# Side-chain requirements of an antibody interface with a DUF3081 protein

The site on this DUF3081 domain-containing protein from Colwelliaceae poses a mixed chemical problem. Nonpolar side chains on a helix and neighbouring strands lie beside charged groups and loops rich in hydrogen-bonding atoms. An antibody Fv must cover the former while finding partners for any polar groups it removes from water. All structures and effects on binding described here come from computation rather than measurement.

Target sequence: MSTINISHYLYVFNHLLDKGVNREGKRHCGELSVWHDMDGYTCYIGYKDLTMSLYFHNRFAYDYQDESTLKAFMLLIDNTFKKLSVR

Starting Fv: VH: QVQLQQPGAELVKPGASVKLSCKASGYGGPINFMHWVKQRPGRGLEWIGRIDLTTEETAYNEKFKSKATLQVDKPSSTAYMQLSSLTSEDSAVYYCARLVIGLQDAETYWGQGTTLTVSS VL: QAVVTQESALTTSPGETVTLTCRSSTGAVTESNHANWVQEKPDHLFTGLIGGTSSRNPGVPARFSGSLIGDKAALTITGGQTEDEAIYFCALSYNGHRVFGGGTKLTVL

The predicted pose of the binder on its target:
């Protein structure tokens, strides 16, 4: 199992949900978008044709076609988290 | 810790409108929904609707769509429910209930309720 | 519109285990219904217990547990206490719209 820190993804999600530009029901910042389902128990992060689903209890899933997109997404999230978590 | 503050009572006349408040304190998230619930004696609980405290997006029980309007003032962390064209059928206790969804848990916190009396 | 059904009343004794159930008229209750459980004590004191099927709120005693059993959501109180005498409501989500059950009056004798 690949080790990811889901709390970093949720941190980025929360920031974008608050500060992103609303377009068609999603919040956008650069190539990232975020939204949630109607009851709020599933959060989504979008990047190009990749969608990451975040569930509570630290569960998640990706839907994508190319591994290069996934790797770029993970790097972008990590870099975004580092920028947001400054002092 | 998450806490919700509601006024205890409101007395209003038929035909008027009222705006019920629910002040949230404490951090939660990243998902924060404020649900509103109506309770009349002996009639259980009715879900009125909810507002996303971050995006301000709403969802309503169809029964209440023309009766209730949900709003939030984000700087003060205060949610509001406006009830219009009041009748005696609107006399009830109204609760706000905050749904906070994070990494491990989905948690609900309830206000103490506001007793609304609609009387001539 | 969906109807959510709970036992109207149950009686238990201190130290015993009791299970309250929450049934949906539309079919089996699943994780997607995100069952919530709330306790009402006298003077309209509402305390959230379970915020999504099995997610216990902070500070809620460990004797309270939420689960799916068969086609229903369930709230189990393991080793009930006299202070657990209350009315218990469940709520099920249907695509973000919440429907409450009628509530179960639990008596602890």

Numbering runs sequentially along each chain. Binder residues carry the prefix VH or VL, and unprefixed residues belong to the target. Each mutant is compared with the parent, the best design at that point.

## Around the target's Met38–Tyr41 loop

VH I101Q/VL N95I has far weaker predicted binding than the starting design. In the parent, VH Ile101 rests against Gly40 and Tyr41, and VL Asn95 against Met38. The mutant cannot be placed reliably on the target, so its contacts offer no explanation.

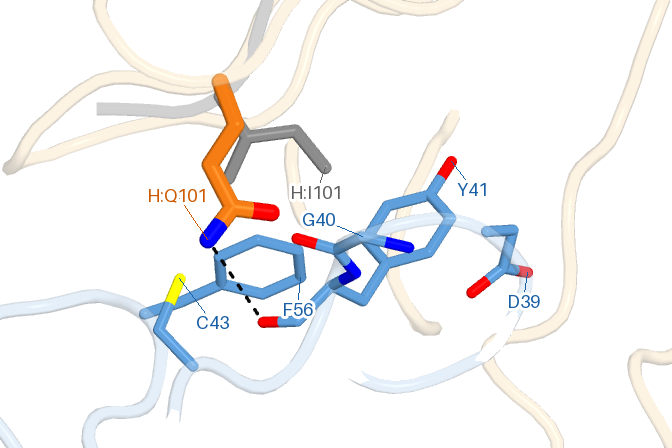
VH I101Q beside target Gly40, Tyr41 and Phe56, with the old side chain gray, the new one orange and target residues blue. Dashes in these pictures mark polar contacts in a single prediction; the description keeps to bonds found in a majority of the models.

With VH I31L/VL H34K, predicted binding is much weaker. VH Leu31 keeps the isoleucine's contacts with Phe13, Gly40 and Cys43 but loses His36. VL Lys34 still lies against Asp39 and Tyr41, yet the hydrogen bonds from VL Gly51 and VL Arg98 to Tyr41 disappear. Either replacement could be responsible.

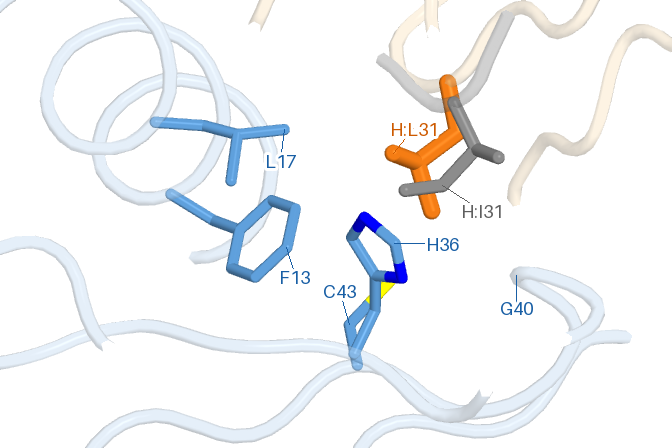
VH I31L with target Phe13, His36, Gly40 and Cys43.

VH F33G greatly weakens predicted binding. The phenylalanine covers His36, Asp39 and Gly40, whereas glycine makes no lasting contact. Hydrogen bonds from VH Asp52 to His36 and from VL Gly51 to Tyr41 also vanish, suggesting that the ring helps seat the wider interface.

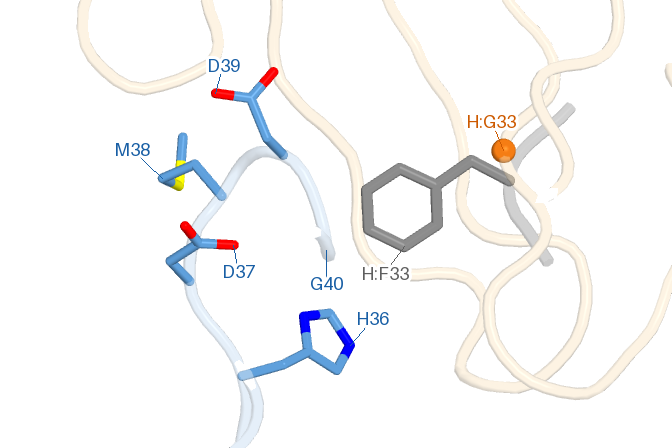
VH F33G with target His36, Asp39 and Gly40.

For VH I31Y, predicted binding is weaker. Tyrosine keeps all the isoleucine's partners, reaches Leu17 and hydrogen-bonds to the Gly40 backbone. However, VH Thr55 loses its backbone hydrogen bond to Arg27 and VH Ile101 leaves Gly40, so the larger ring may fit at the expense of other residues.

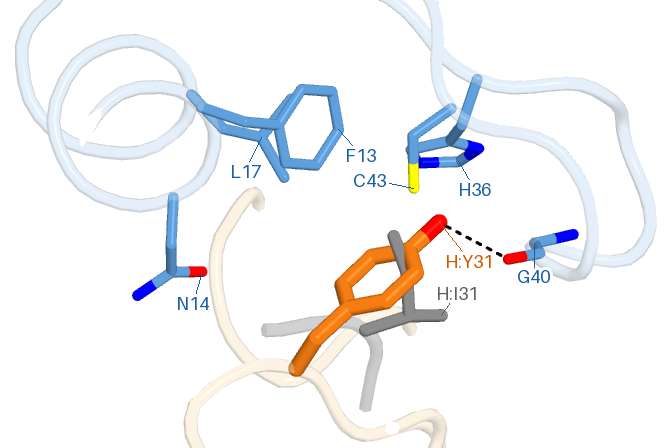
VH I31Y among target Phe13, Leu17, His36 and Gly40.

## CDR-H3 and the adjoining surfaces

VH L103F/Q104D gives stronger predicted binding and becomes the parent. VH Phe103 preserves the main-chain hydrogen bonds to His57 and Asn58 and the packing against Ile6 and Leu10, while exchanging Ser7 for Leu54, Asn58 and Arg59. VH Asp104 hydrogen-bonds to Asn58 in place of the glutamine's backbone bond to His57, and VL Glu31 gains a bond to His57. The ring plausibly fills the space between helix and strands better, although the two contributions are not separated.

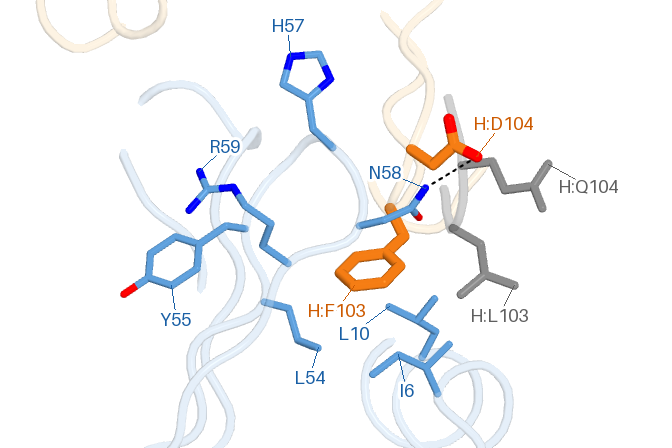
VH L103F/Q104D with target Ile6, Leu10, Leu54, His57 and Asn58.

Predicted binding of VH A106T/VL G51K is far weaker. VH Ala106 touches Tyr41 and Phe56, but threonine retains only Phe56. VL Lys51 merely grazes Tyr41, lacking the glycine's backbone hydrogen bond. Both replacements add bulk beside this tyrosine and may crowd it.

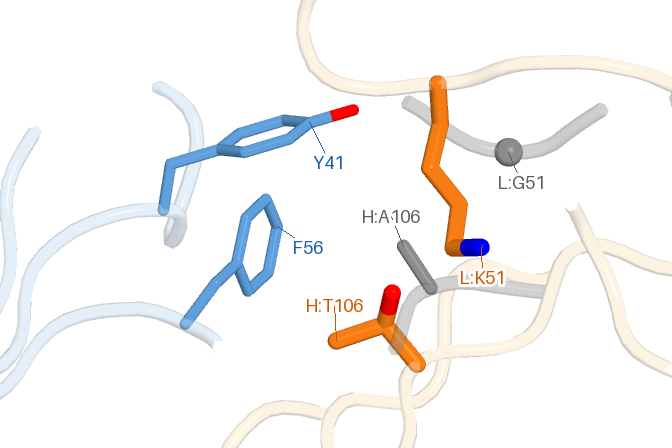
VH A106T/VL G51K beside target Tyr41 and Phe56.

VH P30L strengthens predicted binding and is carried forward. In the parent, this CDR-H1 proline touches the polar Asn14, whereas leucine lies against Leu10 and Phe13. A longer aliphatic side chain probably suits this nonpolar face of the helix.

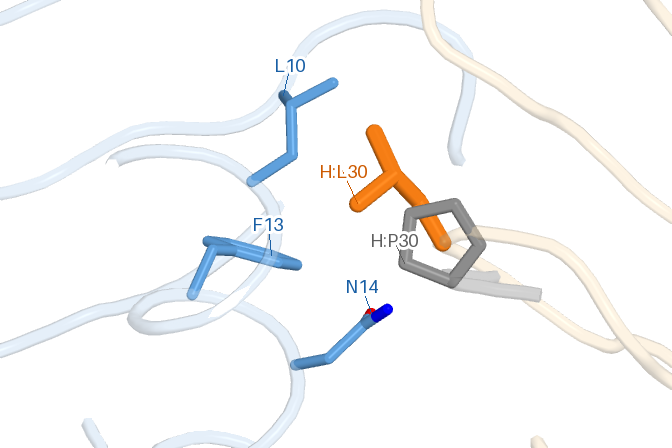
VH P30L with target Leu10, Phe13 and Asn14.

In the VH F103G/VL G51R mutant, predicted binding is much weaker. VH Gly103 gives up the ring's extensive packing and the main-chain bonds to His57 and Asn58. VL Arg51, like the earlier lysine, loses the backbone bond to Tyr41. Two regions are disturbed together, and their shares of the loss are unknown.

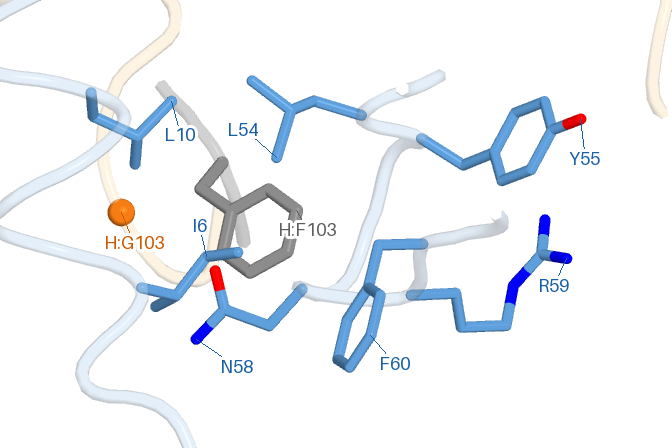
VH F103G with target Ile6, Leu10, Leu54 and Asn58.

## CDR-H1 and CDR-H2 along the helix and strands

VH I31L/T54Y yields far weaker predicted binding. VH Leu31 loses His36 and Cys43. VH Thr54 sits against Leu17 and Asp18, but tyrosine only brushes Asp18, and the salt bridge from VH Lys74 to Asp18 breaks. Both mutants containing VH Leu31 fare badly, though neither isolates it.

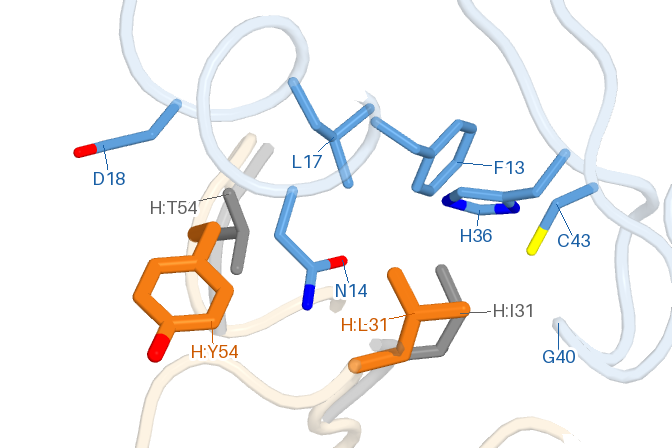
VH I31L/T54Y with target Leu17, Asp18, His36 and Cys43.

Predicted binding weakens with VH L30H. Histidine retains Leu10 and Phe13 and adds Asn14, so lost contacts do not explain the result. Its polar ring may be a poorer match than leucine for the two hydrocarbon side chains.

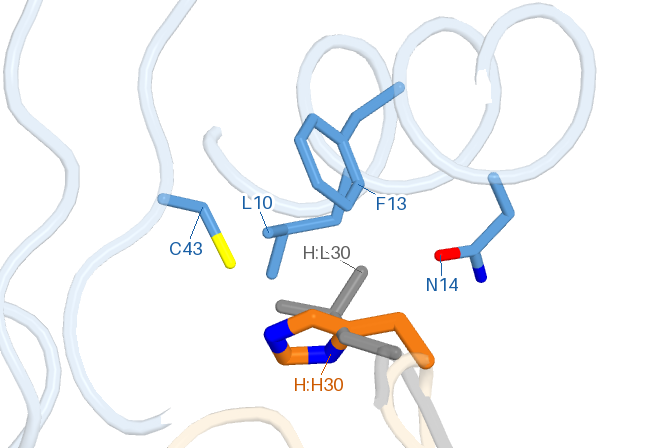
VH L30H near target Leu10, Phe13 and Asn14.

VH L30Y also leaves predicted binding weaker. Tyrosine keeps Leu10 but trades Phe13 for packing and a backbone hydrogen bond at Asn14. VH Phe103 loses Leu54, Arg59 and its bond to His57, which suggests that a bulky ring here unsettles CDR-H3.

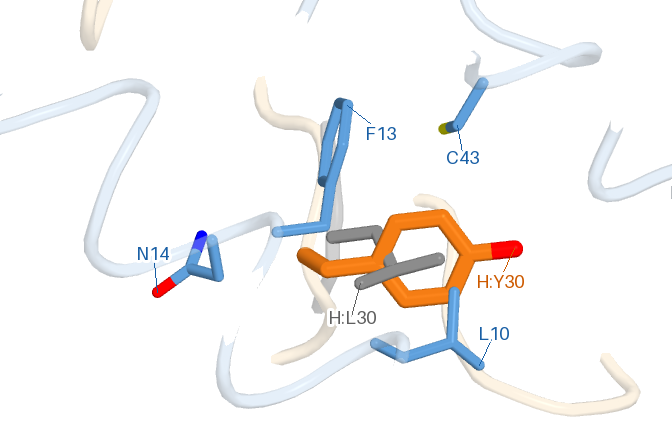
VH L30Y with target Leu10, Phe13, Asn14 and Cys43.

For VH F33H/D105T, predicted binding is much weaker. VH His33 only skims the His36, Asp39 and Gly40 surface that phenylalanine covers, and VH Phe103 loses its main-chain bond to Asn58. VH residue 105 has marginal contact with Phe56 in either form. The ring replacement is the likelier cause, in keeping with VH F33G, but it is not tested alone.

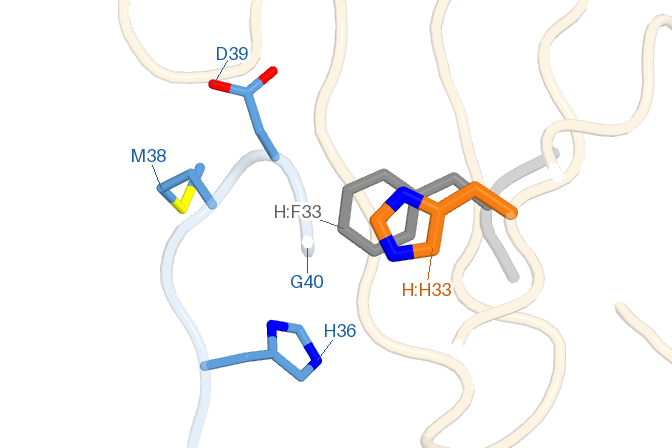
VH F33H with target His36, Met38, Asp39 and Gly40.

VH E57A leaves predicted binding essentially unchanged, and the parent is retained. Alanine removes a salt bridge to Arg27 and makes no persistent contact of its own. The ion pair apparently contributes little, perhaps because water solvates both charges about as well.

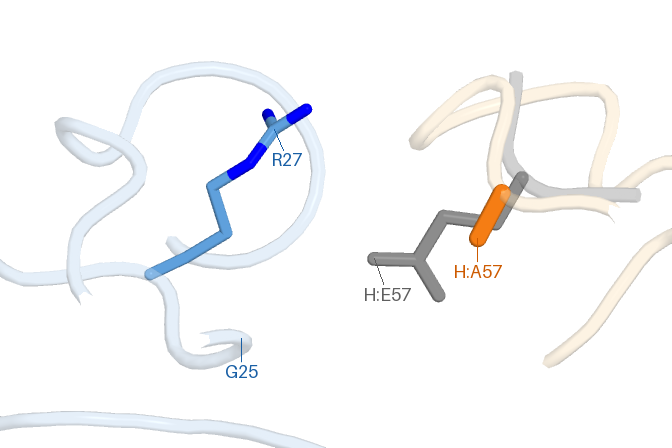
VH E57A beside target Gly25 and Arg27.

Predicted binding is stronger for VH I31V/R50K, which becomes the parent. VH Val31 keeps His36 and Gly40 while releasing Phe13 and Cys43, and VH Lys50 preserves the arginine's hydrogen bond to the Met38 backbone. These contacts do not explain the gain. The smaller side chains may fit with less strain, but neither can be credited separately.

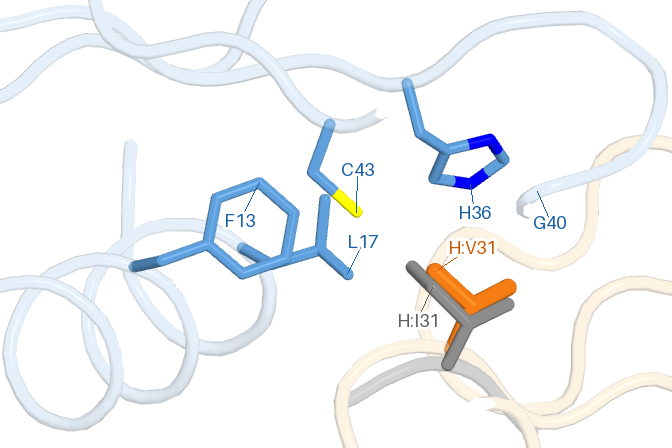
VH I31V with target Phe13, His36, Gly40 and Cys43.

## The CDR3 loops and the helix face

With VH Y27H/I101L, predicted binding stays about the same, and neither replacement is kept. VH residue 27 has no stable target contact before or after. VH Leu101 holds Gly40 and Tyr41 but loses Phe56, while VH Asp104 releases Asn58 and VH Phe33 gains His36. These shifts seem either minor or offsetting.

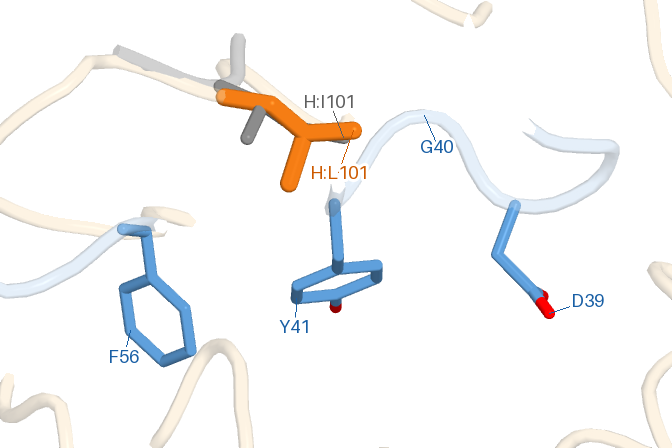
VH I101L beside target Gly40, Tyr41 and Phe56.

VH L30P/F103L, which restores two starting residues, makes predicted binding far weaker. VH Pro30 still touches Leu10 and Phe13 but loses the leucine's contact with Cys43. VH Leu103 keeps the main-chain bonds but no longer reaches Leu54, Tyr55 or Arg59. The result agrees with the earlier gains and points to side-chain packing, without apportioning the effect.

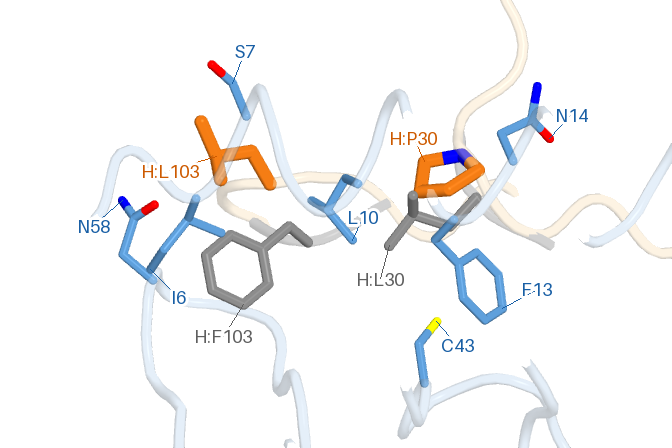
VH L30P/F103L with target Ile6, Leu10, Phe13, Cys43 and Asn58.

The VH L30F/T55S mutant shows much weaker predicted binding. VH Phe30 keeps the leucine's partners and adds Asn14, while neighbouring VH Val31 loses His36. VH Ser55 retains Leu17 and the backbone bond to Arg27 but no longer packs against that arginine. Crowding by the ring, the missing threonine methyl group, or both could account for this.

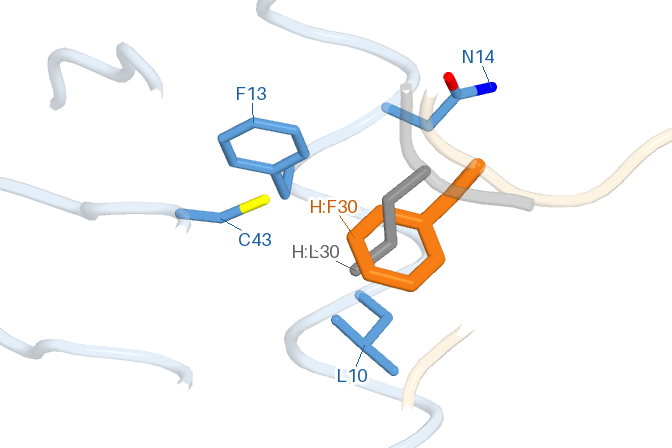
VH L30F among target Leu10, Phe13, Asn14 and Cys43.

VL S93N has little effect on predicted binding and is not adopted. Asparagine forfeits the serine's hydrogen bond to Asp39. Tyr41 loses its bonds to VL Gly51 and VL Arg98 but gains one to the VL Gly52 backbone, which may partly compensate.

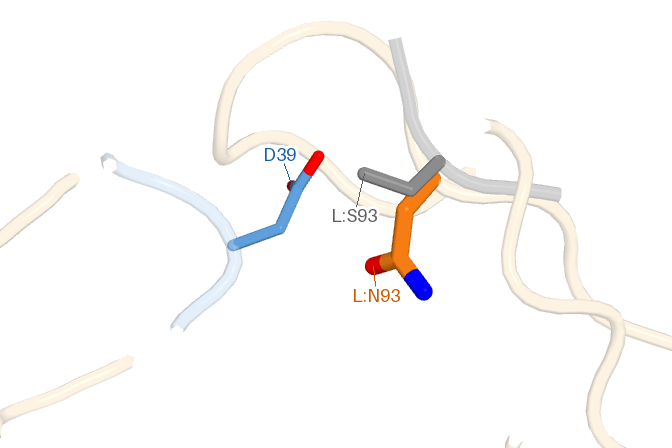
VL S93N beside target Asp39.

## The interface as a whole

The best design carries VH P30L/I31V/R50K/L103F/Q104D with an unchanged VL. Its predicted binding is far stronger than that of the starting Fv, and its interface is modelled with confidence.

Final Fv: VH: QVQLQQPGAELVKPGASVKLSCKASGYGGLVNFMHWVKQRPGRGLEWIGKIDLTTEETAYNEKFKSKATLQVDKPSSTAYMQLSSLTSEDSAVYYCARLVIGFDDAETYWGQGTTLTVSS VL: QAVVTQESALTTSPGETVTLTCRSSTGAVTESNHANWVQEKPDHLFTGLIGGTSSRNPGVPARFSGSLIGDKAALTITGGQTEDEAIYFCALSYNGHRVFGGGTKLTVL

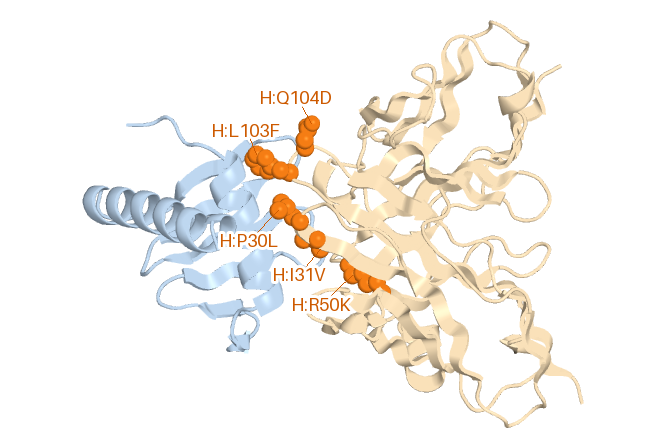
The final complex, with the target pale blue, the binder pale orange and side chains that differ from the start as orange spheres.

The predictions favor nonpolar side chains matched in size to each part of the site. Leucine at VH 30 covers Leu10 and Phe13, and phenylalanine at VH 103 spans helix and strands while its backbone pairs with His57 and Asn58. The surface from His36 to Gly40 is best served by phenylalanine at VH 33 and a compact, β-branched residue at VH 31. VH Asp104 and VH Lys50 supply hydrogen bonds to Asn58 and Met38, although their individual value is unresolved. Evidence from paired replacements also supports keeping VH Ala106 and VL Gly51 small beside Tyr41, VH 101 aliphatic, and threonines at VH 54 and 55.

The predictions disfavor aromatic rings or proline at VH 30, tyrosine and probably leucine at VH 31, loss of either phenylalanine, and probably long cationic side chains at VL 34 or 51. The salt bridge from VH Glu57 and the hydrogen bond from VL Ser93 each appear dispensable. For predicted binding to this target, fit seems to matter more than added contacts.